Designing a Minibinder Against a PIN Domain Protein

The target is a PIN domain protein from Methanobacteriaceae, possibly one domain of a longer chain.

Target sequence: MIFADSSFLIAYFNENDQWHKQSLKVAMLIKNREKVISNLIISETVTNIGSLLRGKAGNITYNHLIKNYHVIYDNKIRSNNAMKIYLKYDGGLSLADSLSIQIMNEQNITEIASFDSDFDKVKKSKGFFNLRRSSIF

Starting binder, 69 residues: MVKFSDESLILVLKFLSLILKFERADKEEVEEIEELLKEVKEAIDDNDSDNKELKELVDEEFEEVKAKK

Modelled complex:
Amino acid sequence: MIFADSSFLIAYFNENDQWHKQSLKVAMLIKNREKVISNLIISETVTNIGSLLRGKAGNITYNHLIKNYHVIYDNKIRSNNAMKIYLKYDGGLSLADSLSIQIMNEQNITEIASFDSDFDKVKKSKGFFNLRRSSIF
Amino acid sequence: MVKFSDESLILVLKFLSLILKFERADKEEVEEIEELLKEVKEAIDDNDSDNKELKELVDEEFEEVKAKK
Repeated sequence: MIFADSSFLIAYFNENDQWHKQSLKVAMLIKNREKVISNLIISETVTNIGSLLRGKAGNITYNHLIKNYHVIYDNKIRSNNAMKIYLKYDGGLSLADSLSIQIMNEQNITEIASFDSDFDKVKKSKGFFNLRRSSIF
Repeated sequence: MVKFSDESLILVLKFLSLILKFERADKEEVEEIEELLKEVKEAIDDNDSDNKELKELVDEEFEEVKAKK
């Protein structure tokens, strides 16, 4: 399994994103992997794409994500544990990123598709692998 | 409806092309794409646009939708 965050997905759906071309390469690399997102990643991605392109584009994005990604939904206990991660990094990770780390820990997921450099500090402390820096293309 | 620039409409068309071609949209997705594509066409007509790239892209996407139905 591999986790995907909003920075990867937004880059993927927005041709004007600075990471768009790289996001296509990452998408091809993980094509046959089981891909995991949270409901907060859906919220961030759909809101961004819909605001940028139109509400119907946001809806198309939503339907695509629920068809092609395994969605792990939040709960009270998981949210409380995500807030411990949020505080550990002093708000340097968003709440969505903190929930992402919590889910990755729960599911023993060690790989993330992301263009957010904030995951570099988590990589050193958690042993996570961020594909944006992979030479395995 | 909020008026979008020709550049924003081109970006919408490229998003639709990604889902339609690169992701190989299924039948339900093609119907959703067609609904938005019709809105883009209406916006082009409302803007009375002279943008050749925009007009060529929208025509190309309609042909792709037709081929996938």

The site is mostly helical. It offers hydrophobic side chains, including Y12, F13, M28, L53 and I60, alongside polar and charged ones such as E15, N16, K56, N63, H64 and K67. The binder meets it mainly with its first two helices.

All structures and binding outcomes here come from computation, not experiment. Each variant is made from the best design so far, the incumbent, and compared with it. Mutations are always in the binder.

1. What follows from F15->Y with E23->L? F15 lies against target F13, L53, A57 and I60, while E23 hydrogen-bonds to target Y12 and touches H64. The result is a large predicted loss, with no reliable bound structure. A hydroxyl may be costly in hydrophobic surroundings, and leucine cannot make the hydrogen bond, but the two effects cannot be separated.

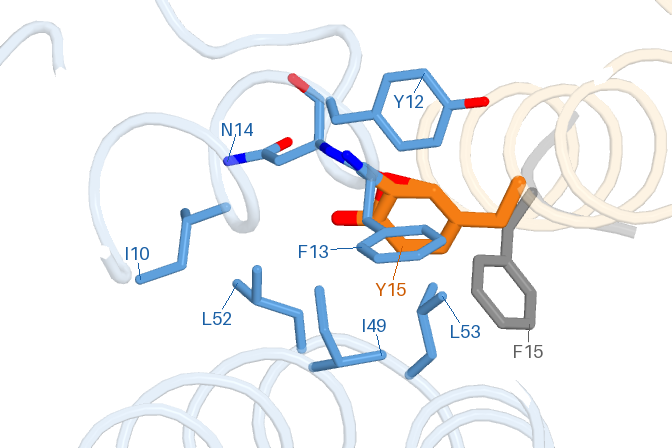
F15->Y near target F13, I49 and L53, with the old side chain gray, the new one orange and target residues blue. Each close-up shows one of several predicted models, with close polar atoms joined by dashes; only those that persist from model to model count as bonds in the text.

2. How does the first helix take L11->T and K14->Y? L11 touches target E15, N16, L52 and L53, and K14 forms a salt bridge with E15. Predicted affinity is lower. T11 hydrogen-bonds to N16 and still reaches L53, while Y14 touches E15 without pairing charges. The new bond probably does not repay the lost salt bridge and hydrophobic cover.

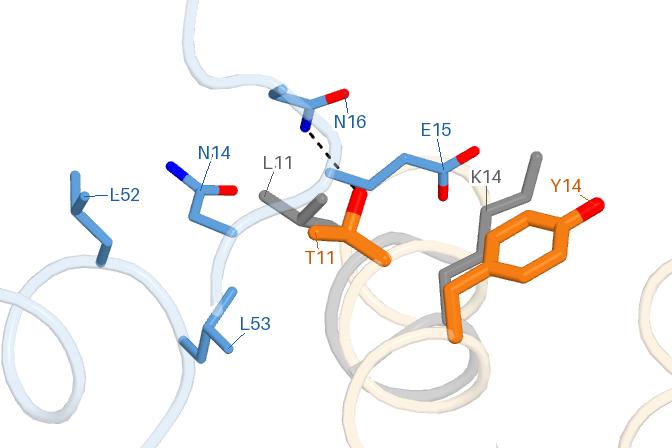
L11->T and K14->Y beside target E15, N16, L52 and L53.

3. What about L11->D with E39->N? L11 covers target L52 and L53 next to E15, and E39, in the second helix, pairs with target K56. The combination is computed to be strongly unfavorable, and its placement is uncertain. Aspartate would bring a negative charge near both leucines and a glutamate, while neutral asparagine gives up the salt bridge.

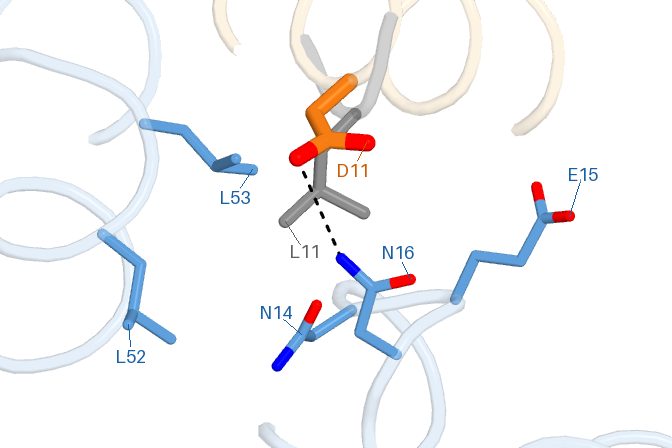
L11->D among target E15, N16, L52 and L53.

4. Suppose two neighbors become leucine, F22->L and E23->L? F22 rests on target Y12 and M28, and E23 hydrogen-bonds to Y12. The variant is inferior by the score. L22 only grazes Y12 and L24; L23 stays against Y12 and H64 but cannot form the bond. Losing the broad ring, the polar group or both plausibly explains the result.

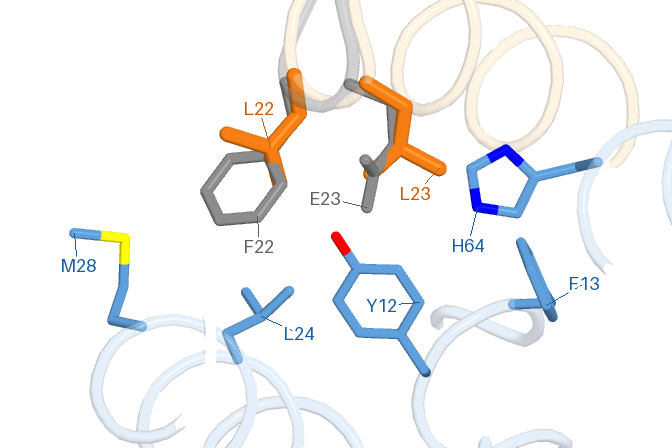
F22->L and E23->L near target Y12, L24, M28 and H64.

5. What comes of E23->R and D26->E? E23 sits against target Y12 and H64, and D26, in the following loop, forms a salt bridge with target K67. The predicted effect is strongly negative, and no dependable complex emerges. Arginine puts a positive charge near K67, a likely problem, although lengthening the loop's acid could also matter.

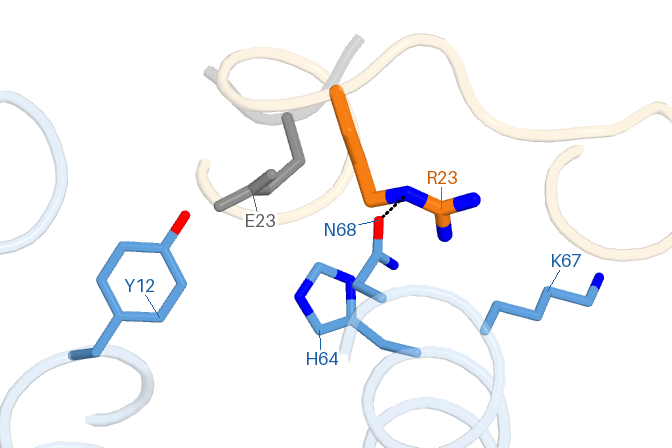
E23->R with target Y12, H64, K67 and N68.

6. How do L9->F and L11->K fare? L9 has no lasting target contact, whereas L11 reaches target E15, N16, L52 and L53. Predicted affinity is much lower. F9 remains off the interface, and K11 touches only N16, forming no salt bridge with E15. Uncovering the two target leucines is the likeliest cause, though F9 might disturb the binder's fold.

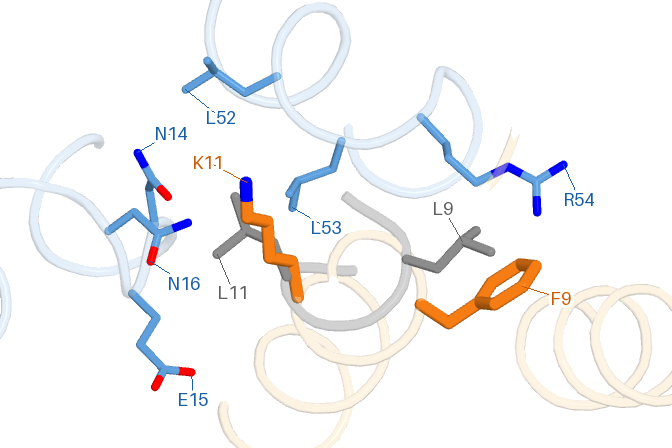
L9->F and L11->K with target E15, N16, L52, L53 and R54.

7. What happens with F15->L and E29->K? F15 occupies the patch around target F13 and L53, and E29, in the second helix, hydrogen-bonds to target H64. This variant is far inferior by the score and cannot be placed with confidence. Leucine may underfill the patch, and the new lysine may repel nearby target K67.

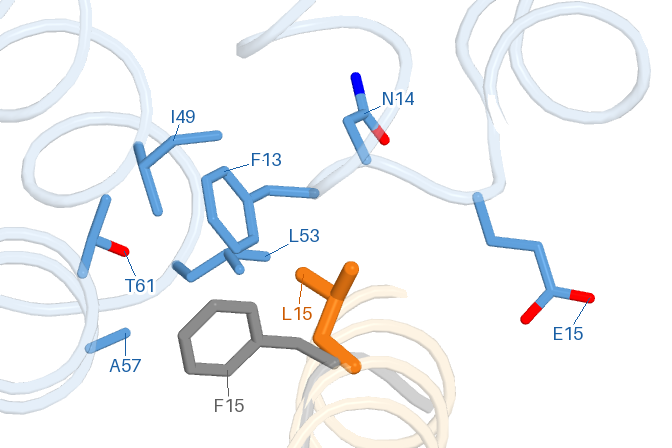
F15->L laid onto the incumbent's pose, near target F13, I49, L53 and A57.

8. Where do S8->Q and I19->L lead? Both sit in the first helix, S8 without a persistent target contact and I19 against target F13 and I60. They bring a predicted gain, and the variant becomes the incumbent. Q8 has no consistent partner here, and L19 just brushes F13, I60 and H64. Elsewhere, binder F22 reaches target A27, and E29 leaves H64 to replace binder E28 as a partner of K67. The mutated residues' contacts do not explain the gain; both favor helices more than their predecessors, which may help.

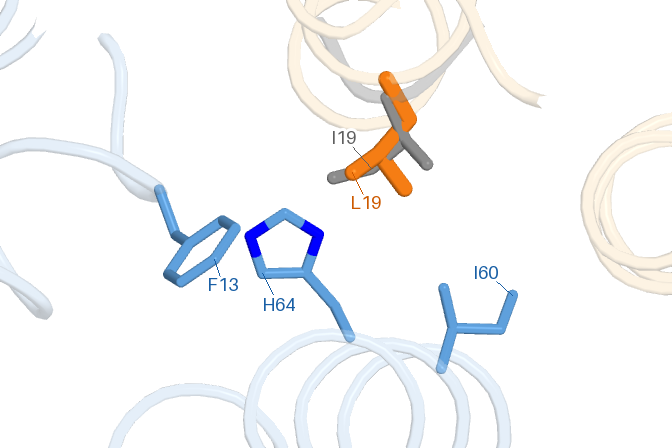
I19->L beside target F13, I60 and H64.

9. What is the effect of L18->D with E32->H? L18 leans on target Y12 and F13, while E32 touches target I60 and hydrogen-bonds to N63. The pair is computed to be highly unfavorable, with no trustworthy binding geometry. A carboxylate against aromatic rings is a plausible cause, and histidine may not reproduce the bond to N63.

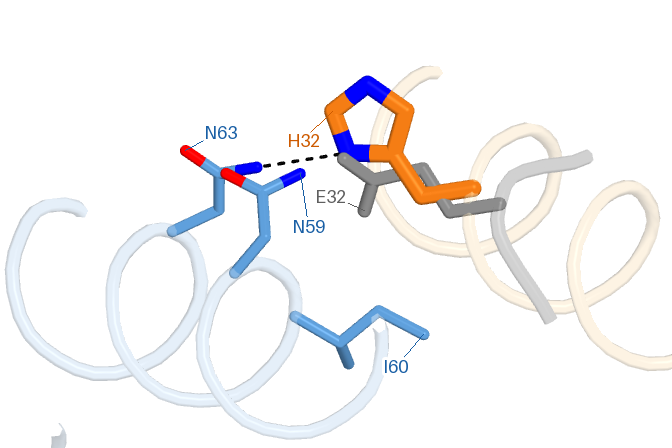
E32->H near target N59, I60 and N63.

10. How does the binder respond to K3->H and E23->P? K3, in the opening loop, makes no sustained target contact; E23 engages target Y12 and H64. Predicted affinity falls sharply. Neither new residue holds a contact, and binder L11, L18 and F22 lose target N16, F13 and A27, respectively. Proline removes the hydrogen bond and probably distorts the helix, which would fit these wider changes.

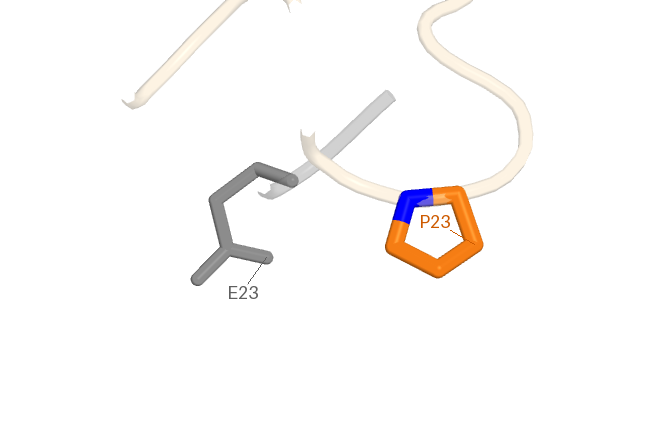
E23->P, with the old binder laid onto the new pose and no target residue close enough to draw.

11. What if the ring moves along the helix, through L18->F and F22->A? L18 touches target Y12 and F13, and F22 now spans Y12, L24, A27 and M28. A large predicted loss follows. F18 keeps the old partners and adds L24, but A22 drops out of the interface. A ring at 18 apparently cannot stand in for one at 22, since A27 and M28 lose their partner.

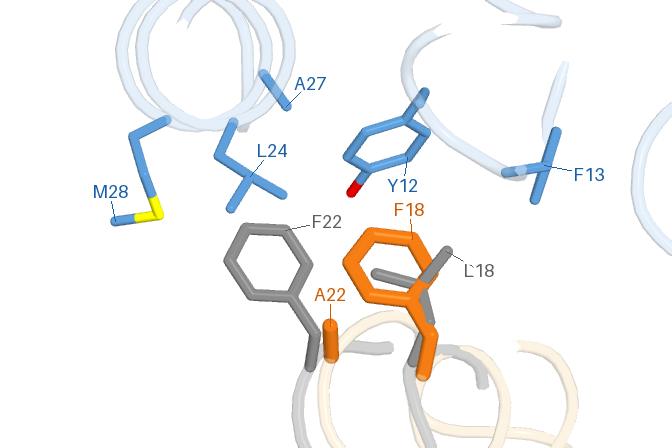
L18->F and F22->A with target Y12, F13, L24, A27 and M28.

12. What do E39->D and V58->Y do? E39 forms a salt bridge with target K56, and V58, in the third helix, has no regular target contact. The predicted effect is positive, so this becomes the incumbent, retaining Q8 and L19. D39 keeps the salt bridge, and Y58 stays off the interface. The unchanged contacts leave the gain unexplained; a less flexible acid or better packing within the binder could contribute.

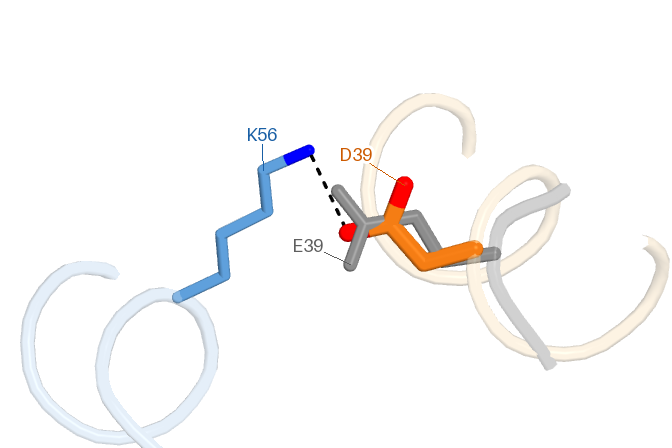
E39->D beside target K56.

13. What results from F15->M and F22->N? F15 contacts target F13, L53, A57 and I60, and F22 contacts Y12, L24, A27 and M28. The variant is inferior by the score. M15 keeps its partners except I60, while N22 only skims Y12. Both hydrophobic patches are less well covered, which probably accounts for the loss.

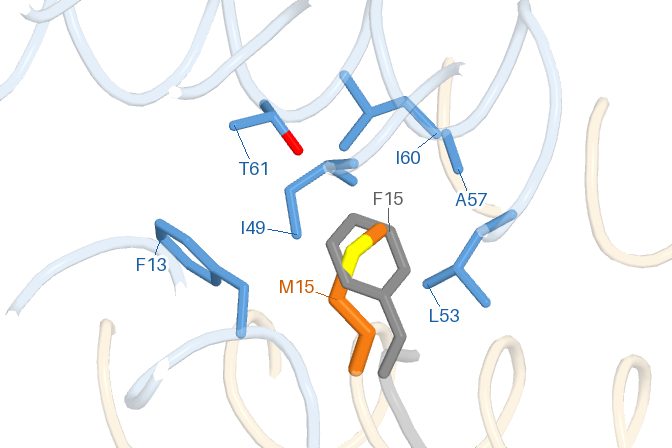
F15->M among target F13, L53, A57 and I60.

14. How about F22->S with E23->Y? F22 covers the surface from target Y12 to M28, and E23 hydrogen-bonds to Y12. Predicted affinity is far lower. Neither S22 nor Y23 maintains contact with the target. Serine is presumably too small and polar for this patch, and the neighboring tyrosine does not take over the ring's role.

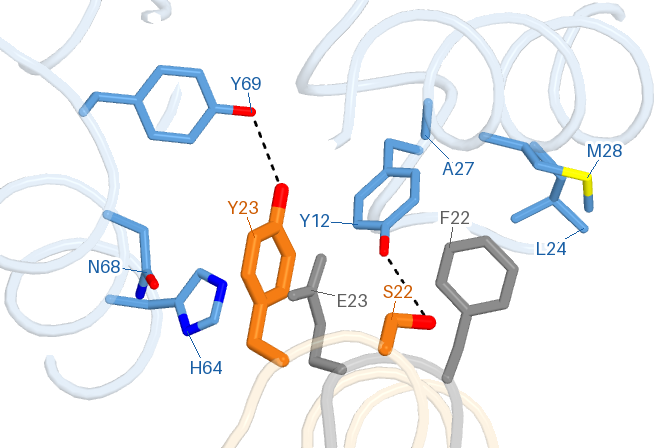
F22->S and E23->Y near target Y12, L24, A27, M28 and H64.

15. What does F15->M do alongside L18->I? Both original residues touch target F13, with F15 also reaching L53, A57 and I60, and L18 reaching Y12. The pair is computed to be unfavorable. I18 preserves leucine's partners, while M15 again misses I60, and binder E29 loses its salt bridge to K67. The recurring gap suggests methionine fits less well than phenylalanine, though no variant isolates it.

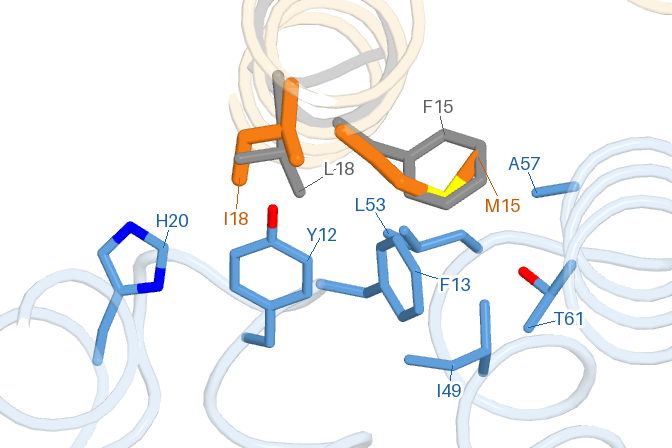
F15->M and L18->I with target Y12, F13, L53 and A57.

16. How does the second helix take E29->F and E32->D? E29 pairs with target K67, and E32 lies against I60 and N63, hydrogen-bonding to the latter. The outcome is a predicted loss. F29 makes only glancing contact with K67, though D32 keeps the hydrogen bond. Binder F22 also loses target Y12, A27 and M28, so the cost may combine a missing salt bridge with a shifted interface.

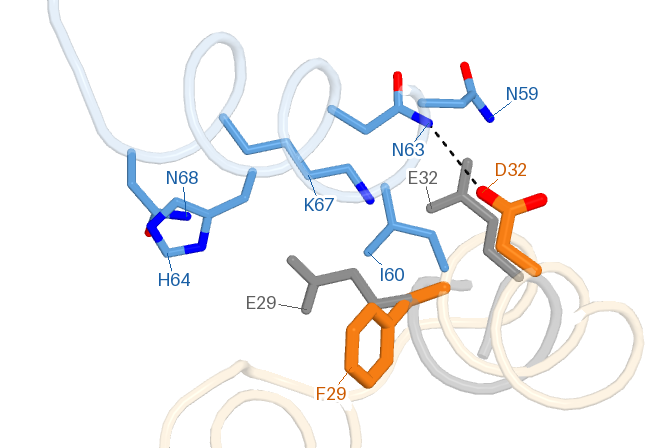
E29->F and E32->D near target I60, N63, H64 and K67.

17. What follows from F22->Y and E29->P? F22 sits against target Y12, L24, A27 and M28, and E29 forms a salt bridge with K67. The variant is much inferior by the score, and its binding mode is unresolved. Proline removes the charge and may disrupt the second helix, so this says little about tyrosine alone.

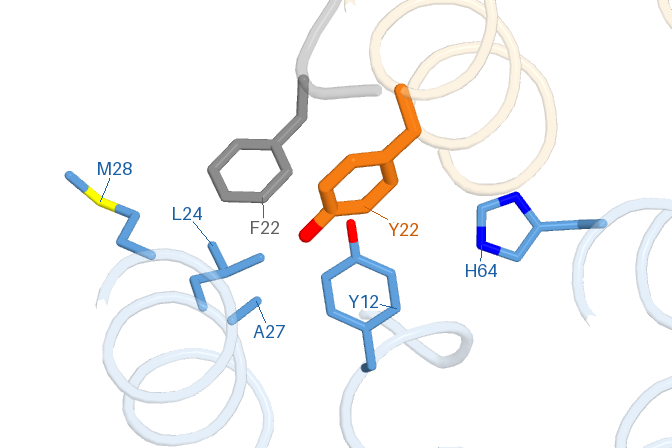
F22->Y laid onto the incumbent's pose, near target Y12, L24, A27 and M28.

18. What comes of L18->V with E23->L? L18 rests against target Y12 and F13, and E23 hydrogen-bonds to Y12. The predicted effect is large and negative. V18 makes only faint contact with Y12 and H20, while L23 touches Y12, F13 and H64 without the bond. Leucine at 23 came with a milder loss in variant 4, hinting that valine's short reach adds to the cost.

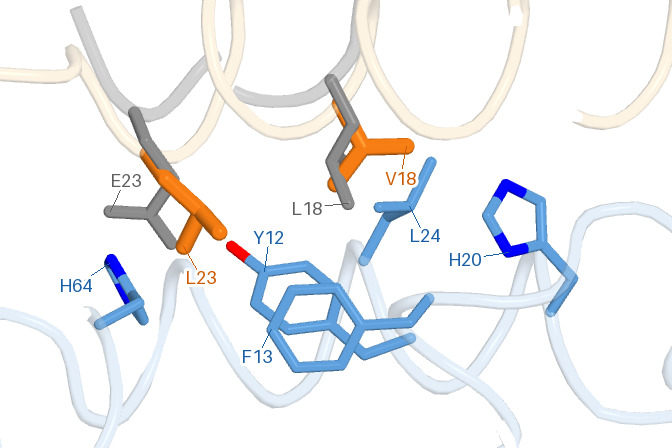
L18->V and E23->L with target Y12, F13, H20 and H64.

The best design is variant 12, carrying S8->Q, I19->L, E39->D and V58->Y. Its predicted affinity is higher than the starting binder's, and its interface is modelled with confidence. In this final model, Q8 also hydrogen-bonds to the backbone of target L52.

Final sequence: MVKFSDEQLILVLKFLSLLLKFERADKEEVEEIEELLKDVKEAIDDNDSDNKELKELYDEEFEEVKAKK

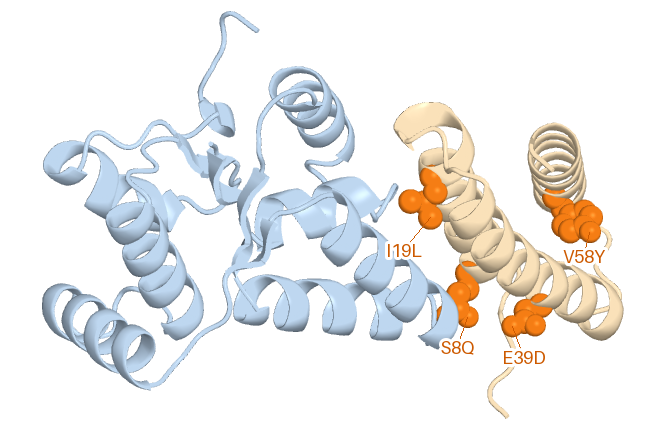
The final complex, with the target pale blue, the binder pale orange and side chains that differ from the start as orange spheres.

Because mutations came in pairs, preferences at single positions remain inferences. The predictions favor a hydrophobic face on the binder's first helix: leucine at 11 for target L52 and L53, phenylalanine at 15 for F13, L53, A57 and I60, leucine at 18 for Y12 and F13, and phenylalanine at 22 for Y12, L24, A27 and M28. Binder L36 extends this cover from the second helix, though it is untested.

Around that face, the predictions favor acids: E23 for target Y12, D26 and E29 for K67, E32 for N63, and D39 for K56. They disfavor small, polar or charged replacements on the hydrophobic face, positive charges near target K67, and proline in the contacting helices. Both predicted gains come from variants that leave the main hydrophobic residues intact and change the edges of the interface or positions outside it.